Researcher: The target is the Activator of Hsp90 ATPase homologue 1/2-like C-terminal domain-containing protein from Chitinophaga.

Target sequence: MRKLFIEKAIIIDAHISDVWKVLTDPQLNKQWIQEWWPELETLEADWRPGGHVVWKLKDGQTGADGKVTIADPYTMLSFSFRINEPNTSKQEIITYKLEERDNHTYLLVTVGDYGDTPEHELCYPGAVESWDLSLPKIKALSEK

Starting nanobody, numbered sequentially along the chain: EVQLVESGGGLVQAGGSLRLSCVASGITFGSLRQAWYRQPPGNERDWVATITSSSTSYADSVKGRFTVSRDNAKNTLYLQMNSLEPEDTATYYCWDFSYQIWGQGTLVTVSS

Backbone model:
Amino acid sequence: MRKLFIEKAIIIDAHISDVWKVLTDPQLNKQWIQEWWPELETLEADWRPGGHVVWKLKDGQTGADGKVTIADPYTMLSFSFRINEPNTSKQEIITYKLEERDNHTYLLVTVGDYGDTPEHELCYPGAVESWDLSLPKIKALSEK
Amino acid sequence: EVQLVESGGGLVQAGGSLRLSCVASGITFGSLRQAWYRQPPGNERDWVATITSSSTSYADSVKGRFTVSRDNAKNTLYLQMNSLEPEDTATYYCWDFSYQIWGQGTLVTVSS
């Protein structure tokens, strides 16, 4: 198996704390996640190392769940994402890295590993598209 | 190797009906979660309908006019569209949530 990660960076004309809020606040993160996952009702998260993250859907079911491994406010957030569906063990690690650069916030999003199995690799193109839908929204929300 | 292929789009008069199909290969729809999205010309992709093993759900703009269904024996997802309006003009996409894979789309044009 080969390593296969999404790596996408964006410069956001907002304070690092505003970007962090868009990534972590349930009312804000819902708005950019719904660009590709309109069935999302809410994200319930405990943003501390070892905390649980649960993506709740409009039909009352859990769509995905995960666990926080790194939560360094305004700097780095890393957590797992596992789809809650029958007959799947696929899991990604989502990592956000934030850095203040001049008067902007640099955001790097890393997601993977999609190359751990051939079945998981089939998810990569769709996941890339989903992040391409989300990142412009994250920027817009942060800059309001 | 994995493909979702939509078909059934075309030109239709307002008030008419179309049935879209999405055939999957390389994966099995089964009891998993699939959805229809649409992208009107020059706009973002909007959610239309979702089907799971136990439920269906619809965007407010299509509720009562569109019906999503699935034939697991044919590994095919359907969207029955009735009472079509010019605002329904879009490219319609099939989506599988588990594998995060899109079809290539089928164009529906509704003329007044």

Modeller: All structures and binding outcomes here are predicted, not measured.

Researcher: The first trial makes Arg33→Ile + Thr50→Asp, in the binder's CDR1 and CDR2. What happens?

Modeller: The starting design has no reliable pose, so neither original residue has known partners. The pair is predicted to impair binding. The mutant cannot be placed confidently either, leaving no contacts to explain why.

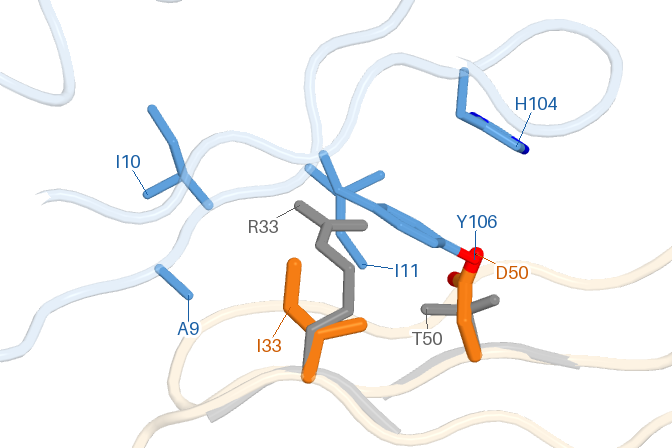
Arg33→Ile + Thr50→Asp near target Ile10, His104 and Tyr106, with the old binder laid onto the new pose, old side chains gray, new ones orange and target residues blue. In every panel, a dashed line is a polar contact in that particular model; the text goes by what most predictions agree on, which may be fewer bonds.

Researcher: What about Ala35→Arg, in CDR1?

Modeller: The alanine has no assignable contacts, and replacing it is predicted to impair binding. A long, charged side chain may be hard to accommodate in place of a methyl group, but the pose stays uncertain.

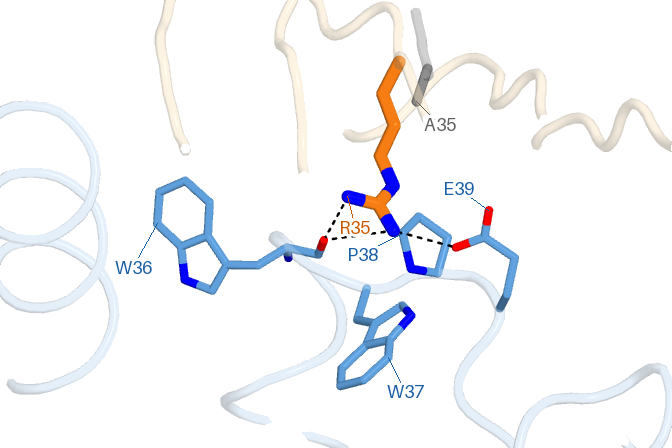
Ala35→Arg with target Trp36, Trp37, Pro38 and Glu39.

Researcher: And Thr50→Lys on its own?

Modeller: This CDR2 threonine's partners are unknown. Lysine is predicted to impair binding, again without a dependable pose. Neither charge has helped here, though aspartate came with a second mutation.

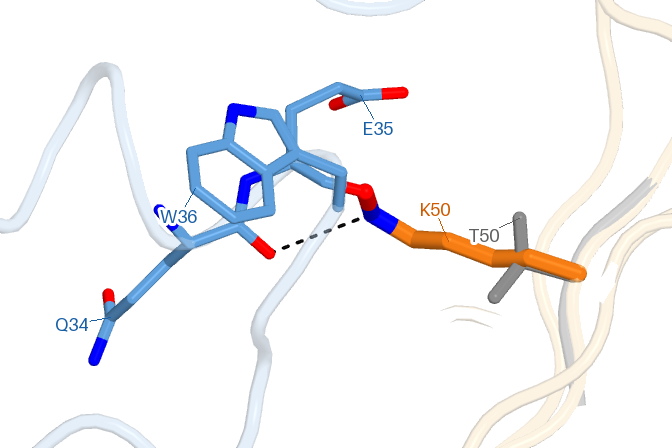
Thr50→Lys near target Gln34, Glu35 and Trp36, with the old binder overlaid on the new pose.

Researcher: How does Leu32→Arg + Tyr99→Lys fare?

Modeller: These sit in CDR1 and CDR3, with no established contacts. The prediction is impaired binding. Both trade a largely hydrophobic side chain for a positive charge, but their effects cannot be separated, and the docking remains unresolved.

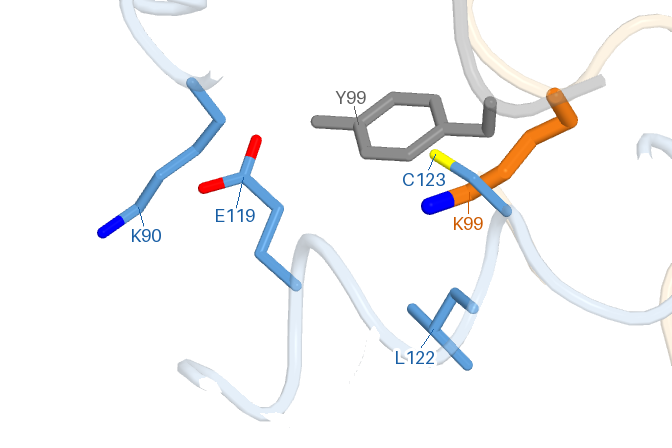
Tyr99→Lys with target Lys90, Glu119, Leu122 and Cys123.

Researcher: What does Gln100→Ile do in CDR3?

Modeller: What the glutamine touches is unclear, and predicted binding is about the same with isoleucine. A branched hydrocarbon here is not enough to settle the pose. The starting design remains the current lead.

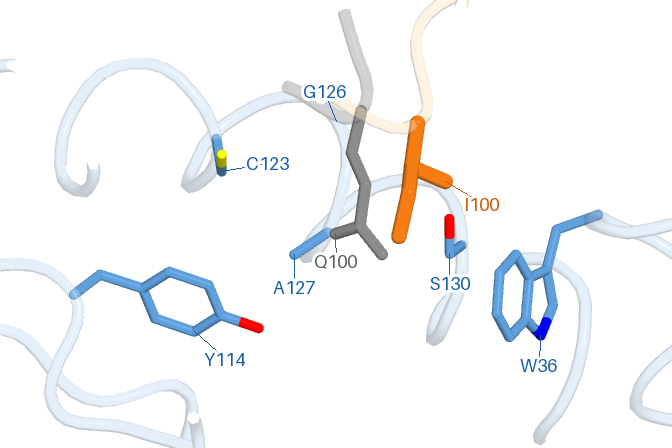
Gln100→Ile with target Trp36, Gly126, Ala127 and Ser130.

Researcher: And Tyr99→Ile, next door?

Modeller: The tyrosine cannot be placed against the target either. Swapping it for isoleucine is predicted to impair binding. Its ring or hydroxyl may offer something that hydrophobicity alone does not, although no trustworthy pose supports that.

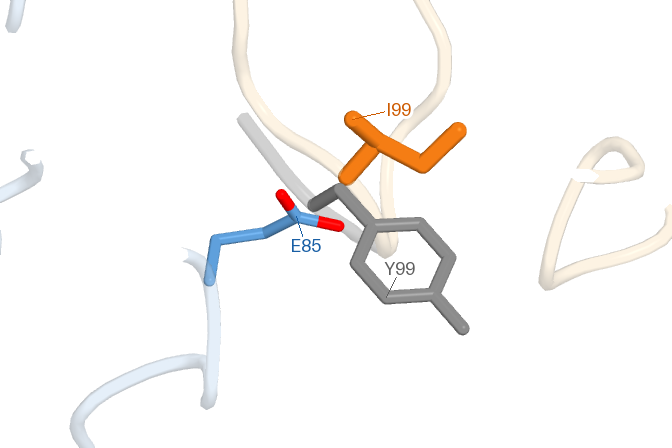
Tyr99→Ile near target Glu85, with the old binder superimposed on the new pose.

Researcher: What comes of Arg33→Pro + Ser98→Arg?

Modeller: Neither residue, in CDR1 and CDR3 respectively, has defined partners. Together the mutations are predicted to impair binding, so the starting design stays. Proline restricts the backbone and arginine adds bulk, but with the placement still doubtful, the cause is open.

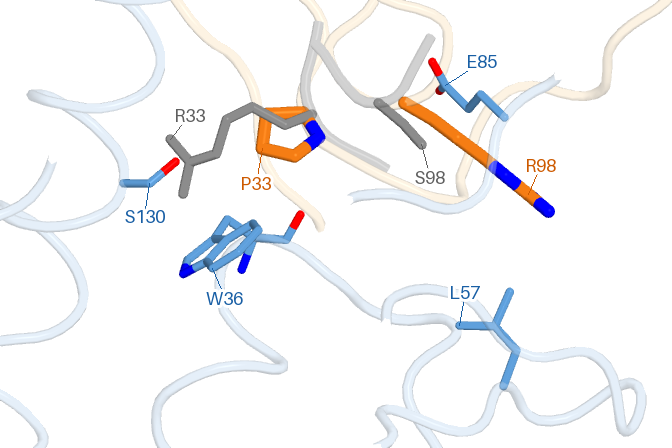
Arg33→Pro + Ser98→Arg near target Trp36, Leu57, Glu85 and Ser130, with the old binder laid onto the new pose.

Researcher: How about Leu32→Tyr + Gln100→Arg?

Modeller: Again, the old CDR1 and CDR3 residues have no assignable contacts. This pair is predicted to improve binding greatly and becomes the current lead. A defined pose emerges, with binder Tyr32 against target Glu85. Binder Arg100 lies along target Trp36, Gly126, Ala127 and Ser130, hydrogen bonding to that serine. Arginine probably suits this helical patch because its long stem can pack while its tip donates hydrogen bonds. The credit belongs to the pair, since neither mutation appears alone.

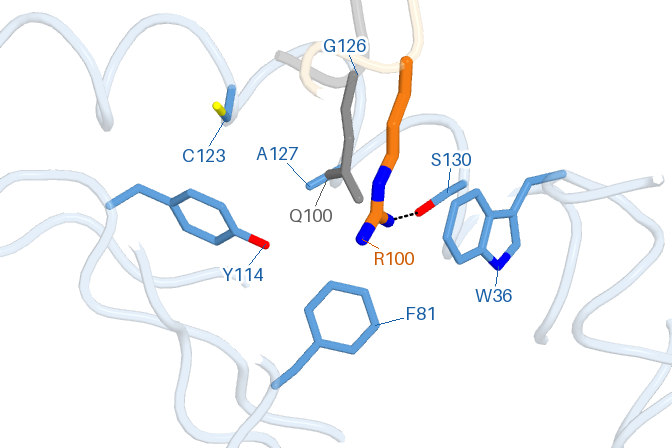
Gln100→Arg among target Trp36, Phe81, Tyr114, Gly126, Ala127 and Ser130.

Researcher: On that background, what does Phe97→Leu do?

Modeller: Phe97, in the binder's CDR3, rests against target Trp36, Trp37, Gly63 and Ile83. Leucine is predicted to improve binding by a large margin and is carried forward. It keeps contact with target Trp37 and Ile83. Meanwhile binder Tyr32 gains packing against target Ile83 and Asn84, plus a hydrogen bond to the Asn84 backbone. Leucine's shape may fit this hydrophobic patch better than a broad ring does, letting CDR1 settle closer.

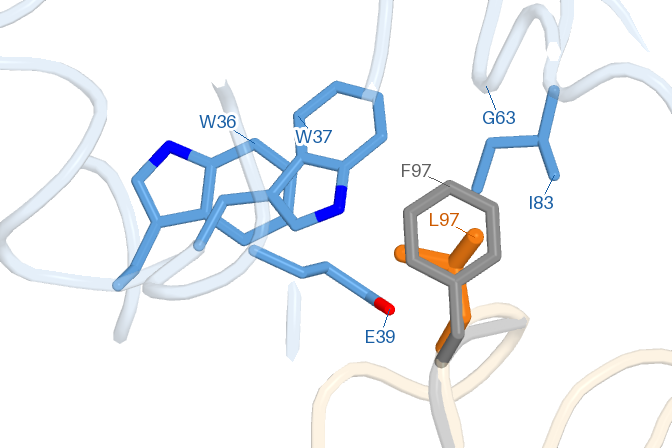
Phe97→Leu with target Trp36, Trp37, Gly63 and Ile83.

Researcher: What about Phe29→Tyr + Gln34→Thr, both in CDR1?

Modeller: Binder Phe29 leans on target Glu119, while binder Gln34 has no persistent target contact. Predicted binding is essentially unchanged, and the current lead stays. Neither new residue holds a steady contact, which suggests that the packing against target Glu119 is dispensable, at least in this combination.

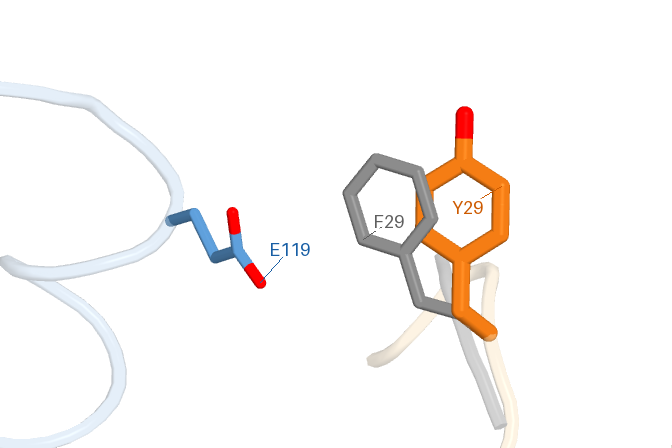
Phe29→Tyr beside target Glu119.

Researcher: And Phe29→Tyr + Ser57→Phe?

Modeller: Besides binder Phe29 on target Glu119, this involves CDR2's Ser57, which only grazes target Asp59. The combination is predicted to impair binding severely. Binder Tyr29 has no steady partner, while Phe57 presses against target Glu39, Lys58 and Asp59. The pose shifts, and binder Tyr32 loses its hold on target Ile83 and Asn84, hydrogen bond included. Since Phe29→Tyr is tolerated in the previous trial, the bulky phenylalanine is the likelier cause.

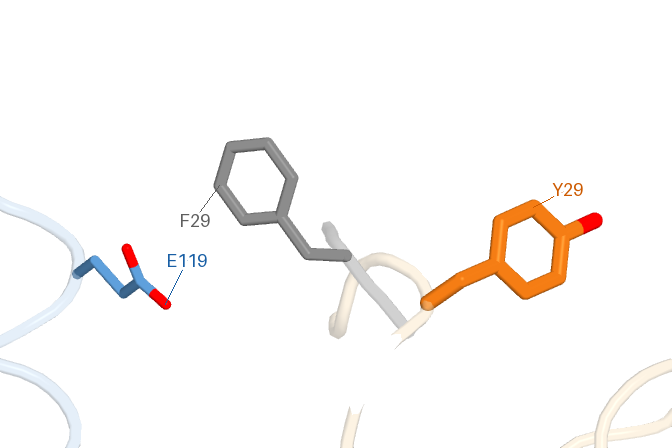
Phe29→Tyr shown with target Glu119.

Researcher: What is the call on Tyr32→Gln + Leu97→Val?

Modeller: Binder Tyr32 covers the target stretch from Ile83 to Pro86 and hydrogen bonds to the backbone of target Asn84. Binder Leu97 sits on target Trp37 and Ile83. A large impairment of binding is predicted. The glutamine merely brushes target Glu85, the valine retains leucine's partners, and binder Ser31 picks up target Pro86. Losing the ring, shortening the hydrophobic side chain, or both could be responsible.

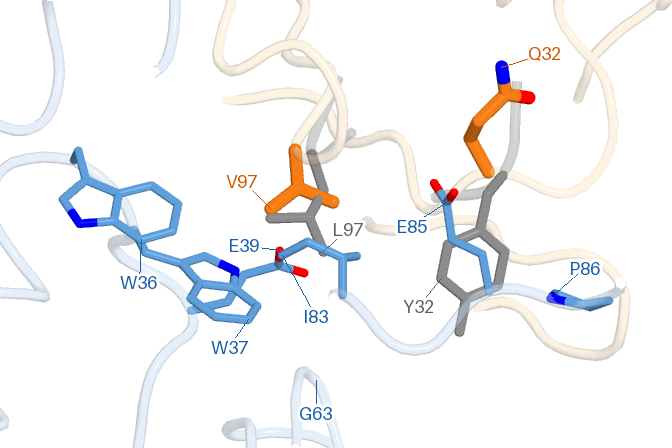
Tyr32→Gln + Leu97→Val with target Trp36, Trp37, Ile83, Glu85 and Pro86.

Researcher: How does Phe29→Tyr + Leu97→Val compare with the current lead?

Modeller: The phenylalanine starts on target Glu119, and the leucine on target Trp37 and Ile83. These mutations are predicted to impair binding. The tyrosine makes only glancing contact with target Glu85, and valine again keeps leucine's partners. Being shorter and branched nearer the backbone, valine may fill the space less well, though this trial does not isolate it.

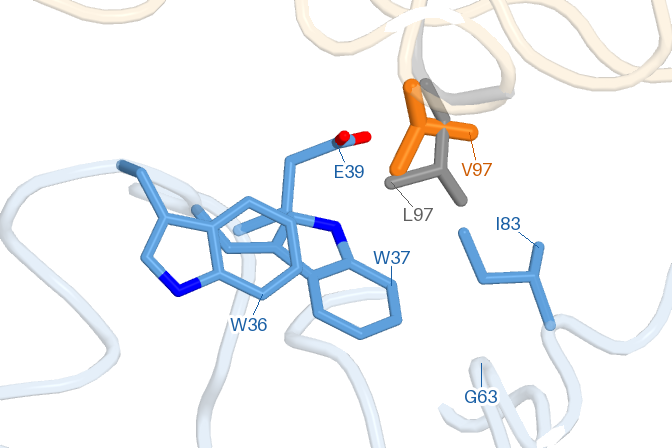
Leu97→Val with target Trp36, Trp37, Gly63 and Ile83.

Researcher: What happens with Thr52→Asn, in CDR2?

Modeller: The threonine just reaches target Gln61. Asparagine is predicted to impair binding, even though it forms a hydrogen bond to that glutamine. The contacts do not explain the loss. In general, a new hydrogen bond need not repay the cost of taking polar groups out of water.

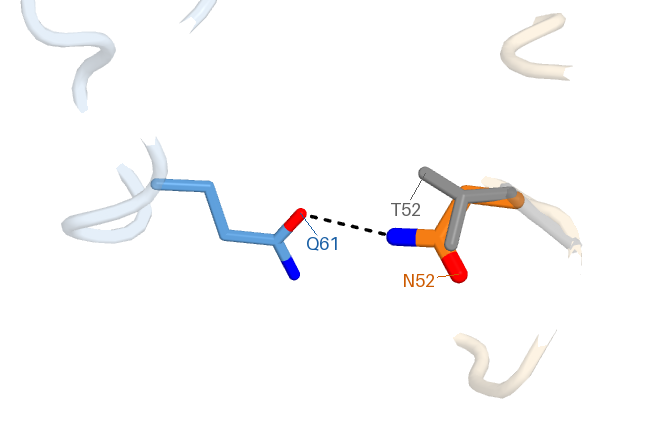
Thr52→Asn beside target Gln61.

Researcher: And Ser57→Phe by itself?

Modeller: The serine lightly touches target Asp59. Even alone, this mutation is predicted to impair binding sharply. The ring lies against target Asp59, and binder Tyr37 gains a hydrogen bond to the backbone of target Glu39, but binder Arg100 loses its bond to target Ser130. A large nonpolar ring seems ill suited to this charged loop, and both designs carrying it lose a hydrogen bond elsewhere.

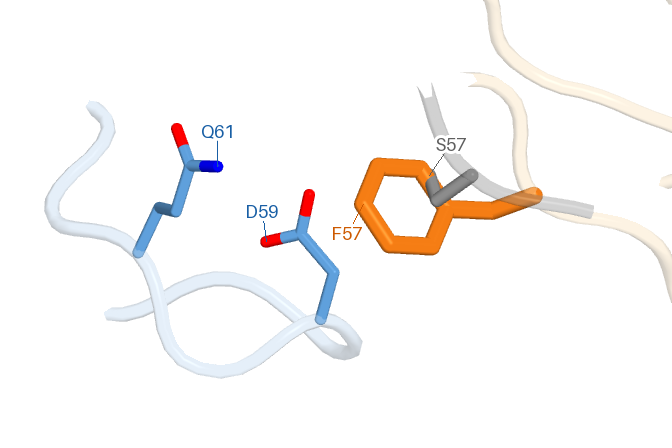
Ser57→Phe with target Asp59 and Gln61.

Researcher: What does Ile27→Pro + Tyr32→His do to CDR1?

Modeller: Binder Ile27 skims target Leu122, and binder Tyr32 has its packing and backbone hydrogen bond along target Ile83 to Pro86. The pair is predicted to improve binding and becomes the current lead. Proline now nestles against target Leu122, while histidine only grazes target Glu85 and Lys90. Elsewhere, binder Glu1 gains target Pro125, and binder Ser31 and Ser53 both meet target Pro86.

The tyrosine's contacts therefore appear replaceable, so their loss may not be what hurts the glutamine variant. Proline may stiffen the loop in a useful shape while histidine preserves a ring, but their contributions cannot be separated.

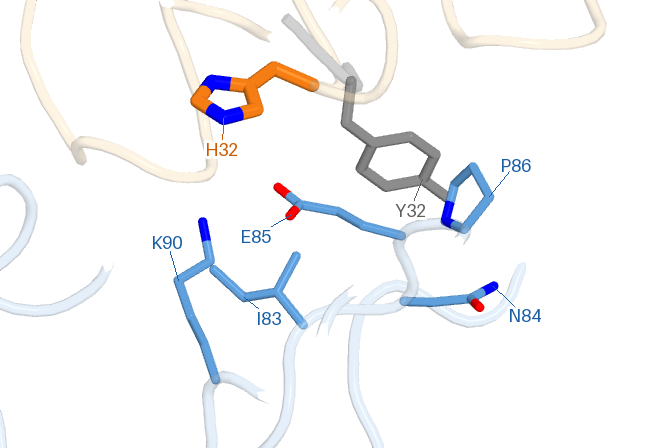
Tyr32→His with target Ile83, Asn84, Glu85, Pro86 and Lys90.

Researcher: How about Phe29→Leu + Arg33→Lys, also in CDR1?

Modeller: Binder Phe29 still touches target Glu119. Binder Arg33 lies against target Glu39 and Leu57, forms salt bridges with target Glu39 and Asp59, and hydrogen bonds to target Gln61. The change is predicted to impair binding and is not kept.

Leucine preserves the contact with target Glu119. Lysine keeps target Leu57 and Asp59 but loses Glu39 and Gln61. It adds a backbone hydrogen bond to target Glu85, and binder Tyr37 meets target Glu39. Lysine's single amino group probably cannot span the partners that arginine's broad tip reaches, although the leucine may also contribute.

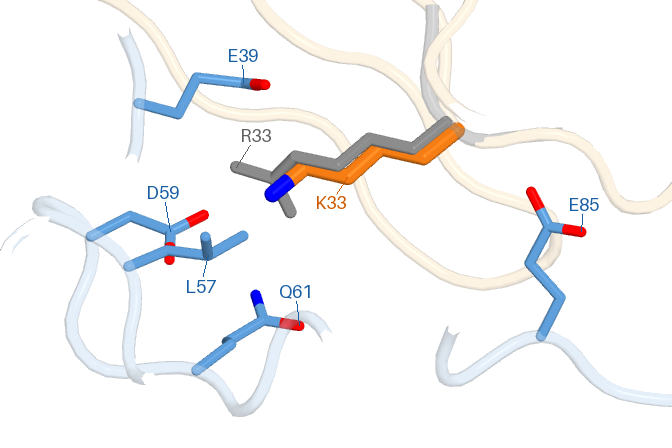
Arg33→Lys with target Glu39, Leu57, Asp59, Gln61 and Glu85.

Researcher: Which design is best overall?

Modeller: The one carrying Ile27→Pro + Leu32→His + Phe97→Leu + Gln100→Arg relative to the start. It has a confident modelled interface and is predicted to bind far better than the starting nanobody.

Final sequence: EVQLVESGGGLVQAGGSLRLSCVASGPTFGSHRQAWYRQPPGNERDWVATITSSSTSYADSVKGRFTVSRDNAKNTLYLQMNSLEPEDTATYYCWDLSYRIWGQGTLVTVSS

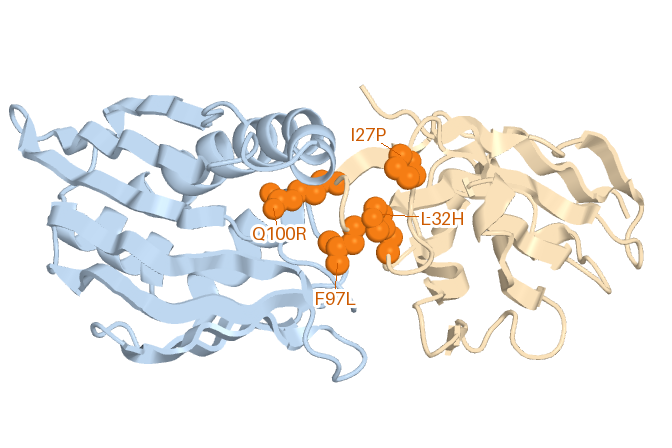
The whole final complex, with the target pale blue, the binder pale orange and side chains that differ from the start as orange spheres.

Researcher: So what does this target want from a binder?

Modeller: The predictions favor a CDR3 that combines hydrophobic packing with well-placed polar groups. The clearest evidence is for a medium-sized aliphatic side chain, Leu97, against target Trp36, Trp37 and Ile83. The long, positive Arg100 lies on target Trp36, Gly126 and Ala127, with a salt bridge to target Glu92 and a hydrogen bond to target Ser130. Around them, binder Trp95 meets target Trp36, binder Ser98 hydrogen bonds to target Glu85, and binder Tyr99 covers target Leu122 and Cys123.

In CDR1, they favor keeping Arg33 between the target's acidic Glu39 and Asp59, and pairing binder His32 with Pro27, which rests on target Leu122. The framework contributes too, with aromatic Tyr37 and Trp102 on target Pro38, and Glu1 and Val2 on target Pro125 and Leu122 respectively.

On the binder, they disfavor phenylalanine at 57 or 97, asparagine at 52, and probably valine at 97 and lysine at 33. Arginine at 35, lysine at 50 and isoleucine at 99 also fare worse, though only the poorly placed starting design speaks to those. CDR2 is best left with its small polar residues, since mutations that add contacts there still weaken predicted binding.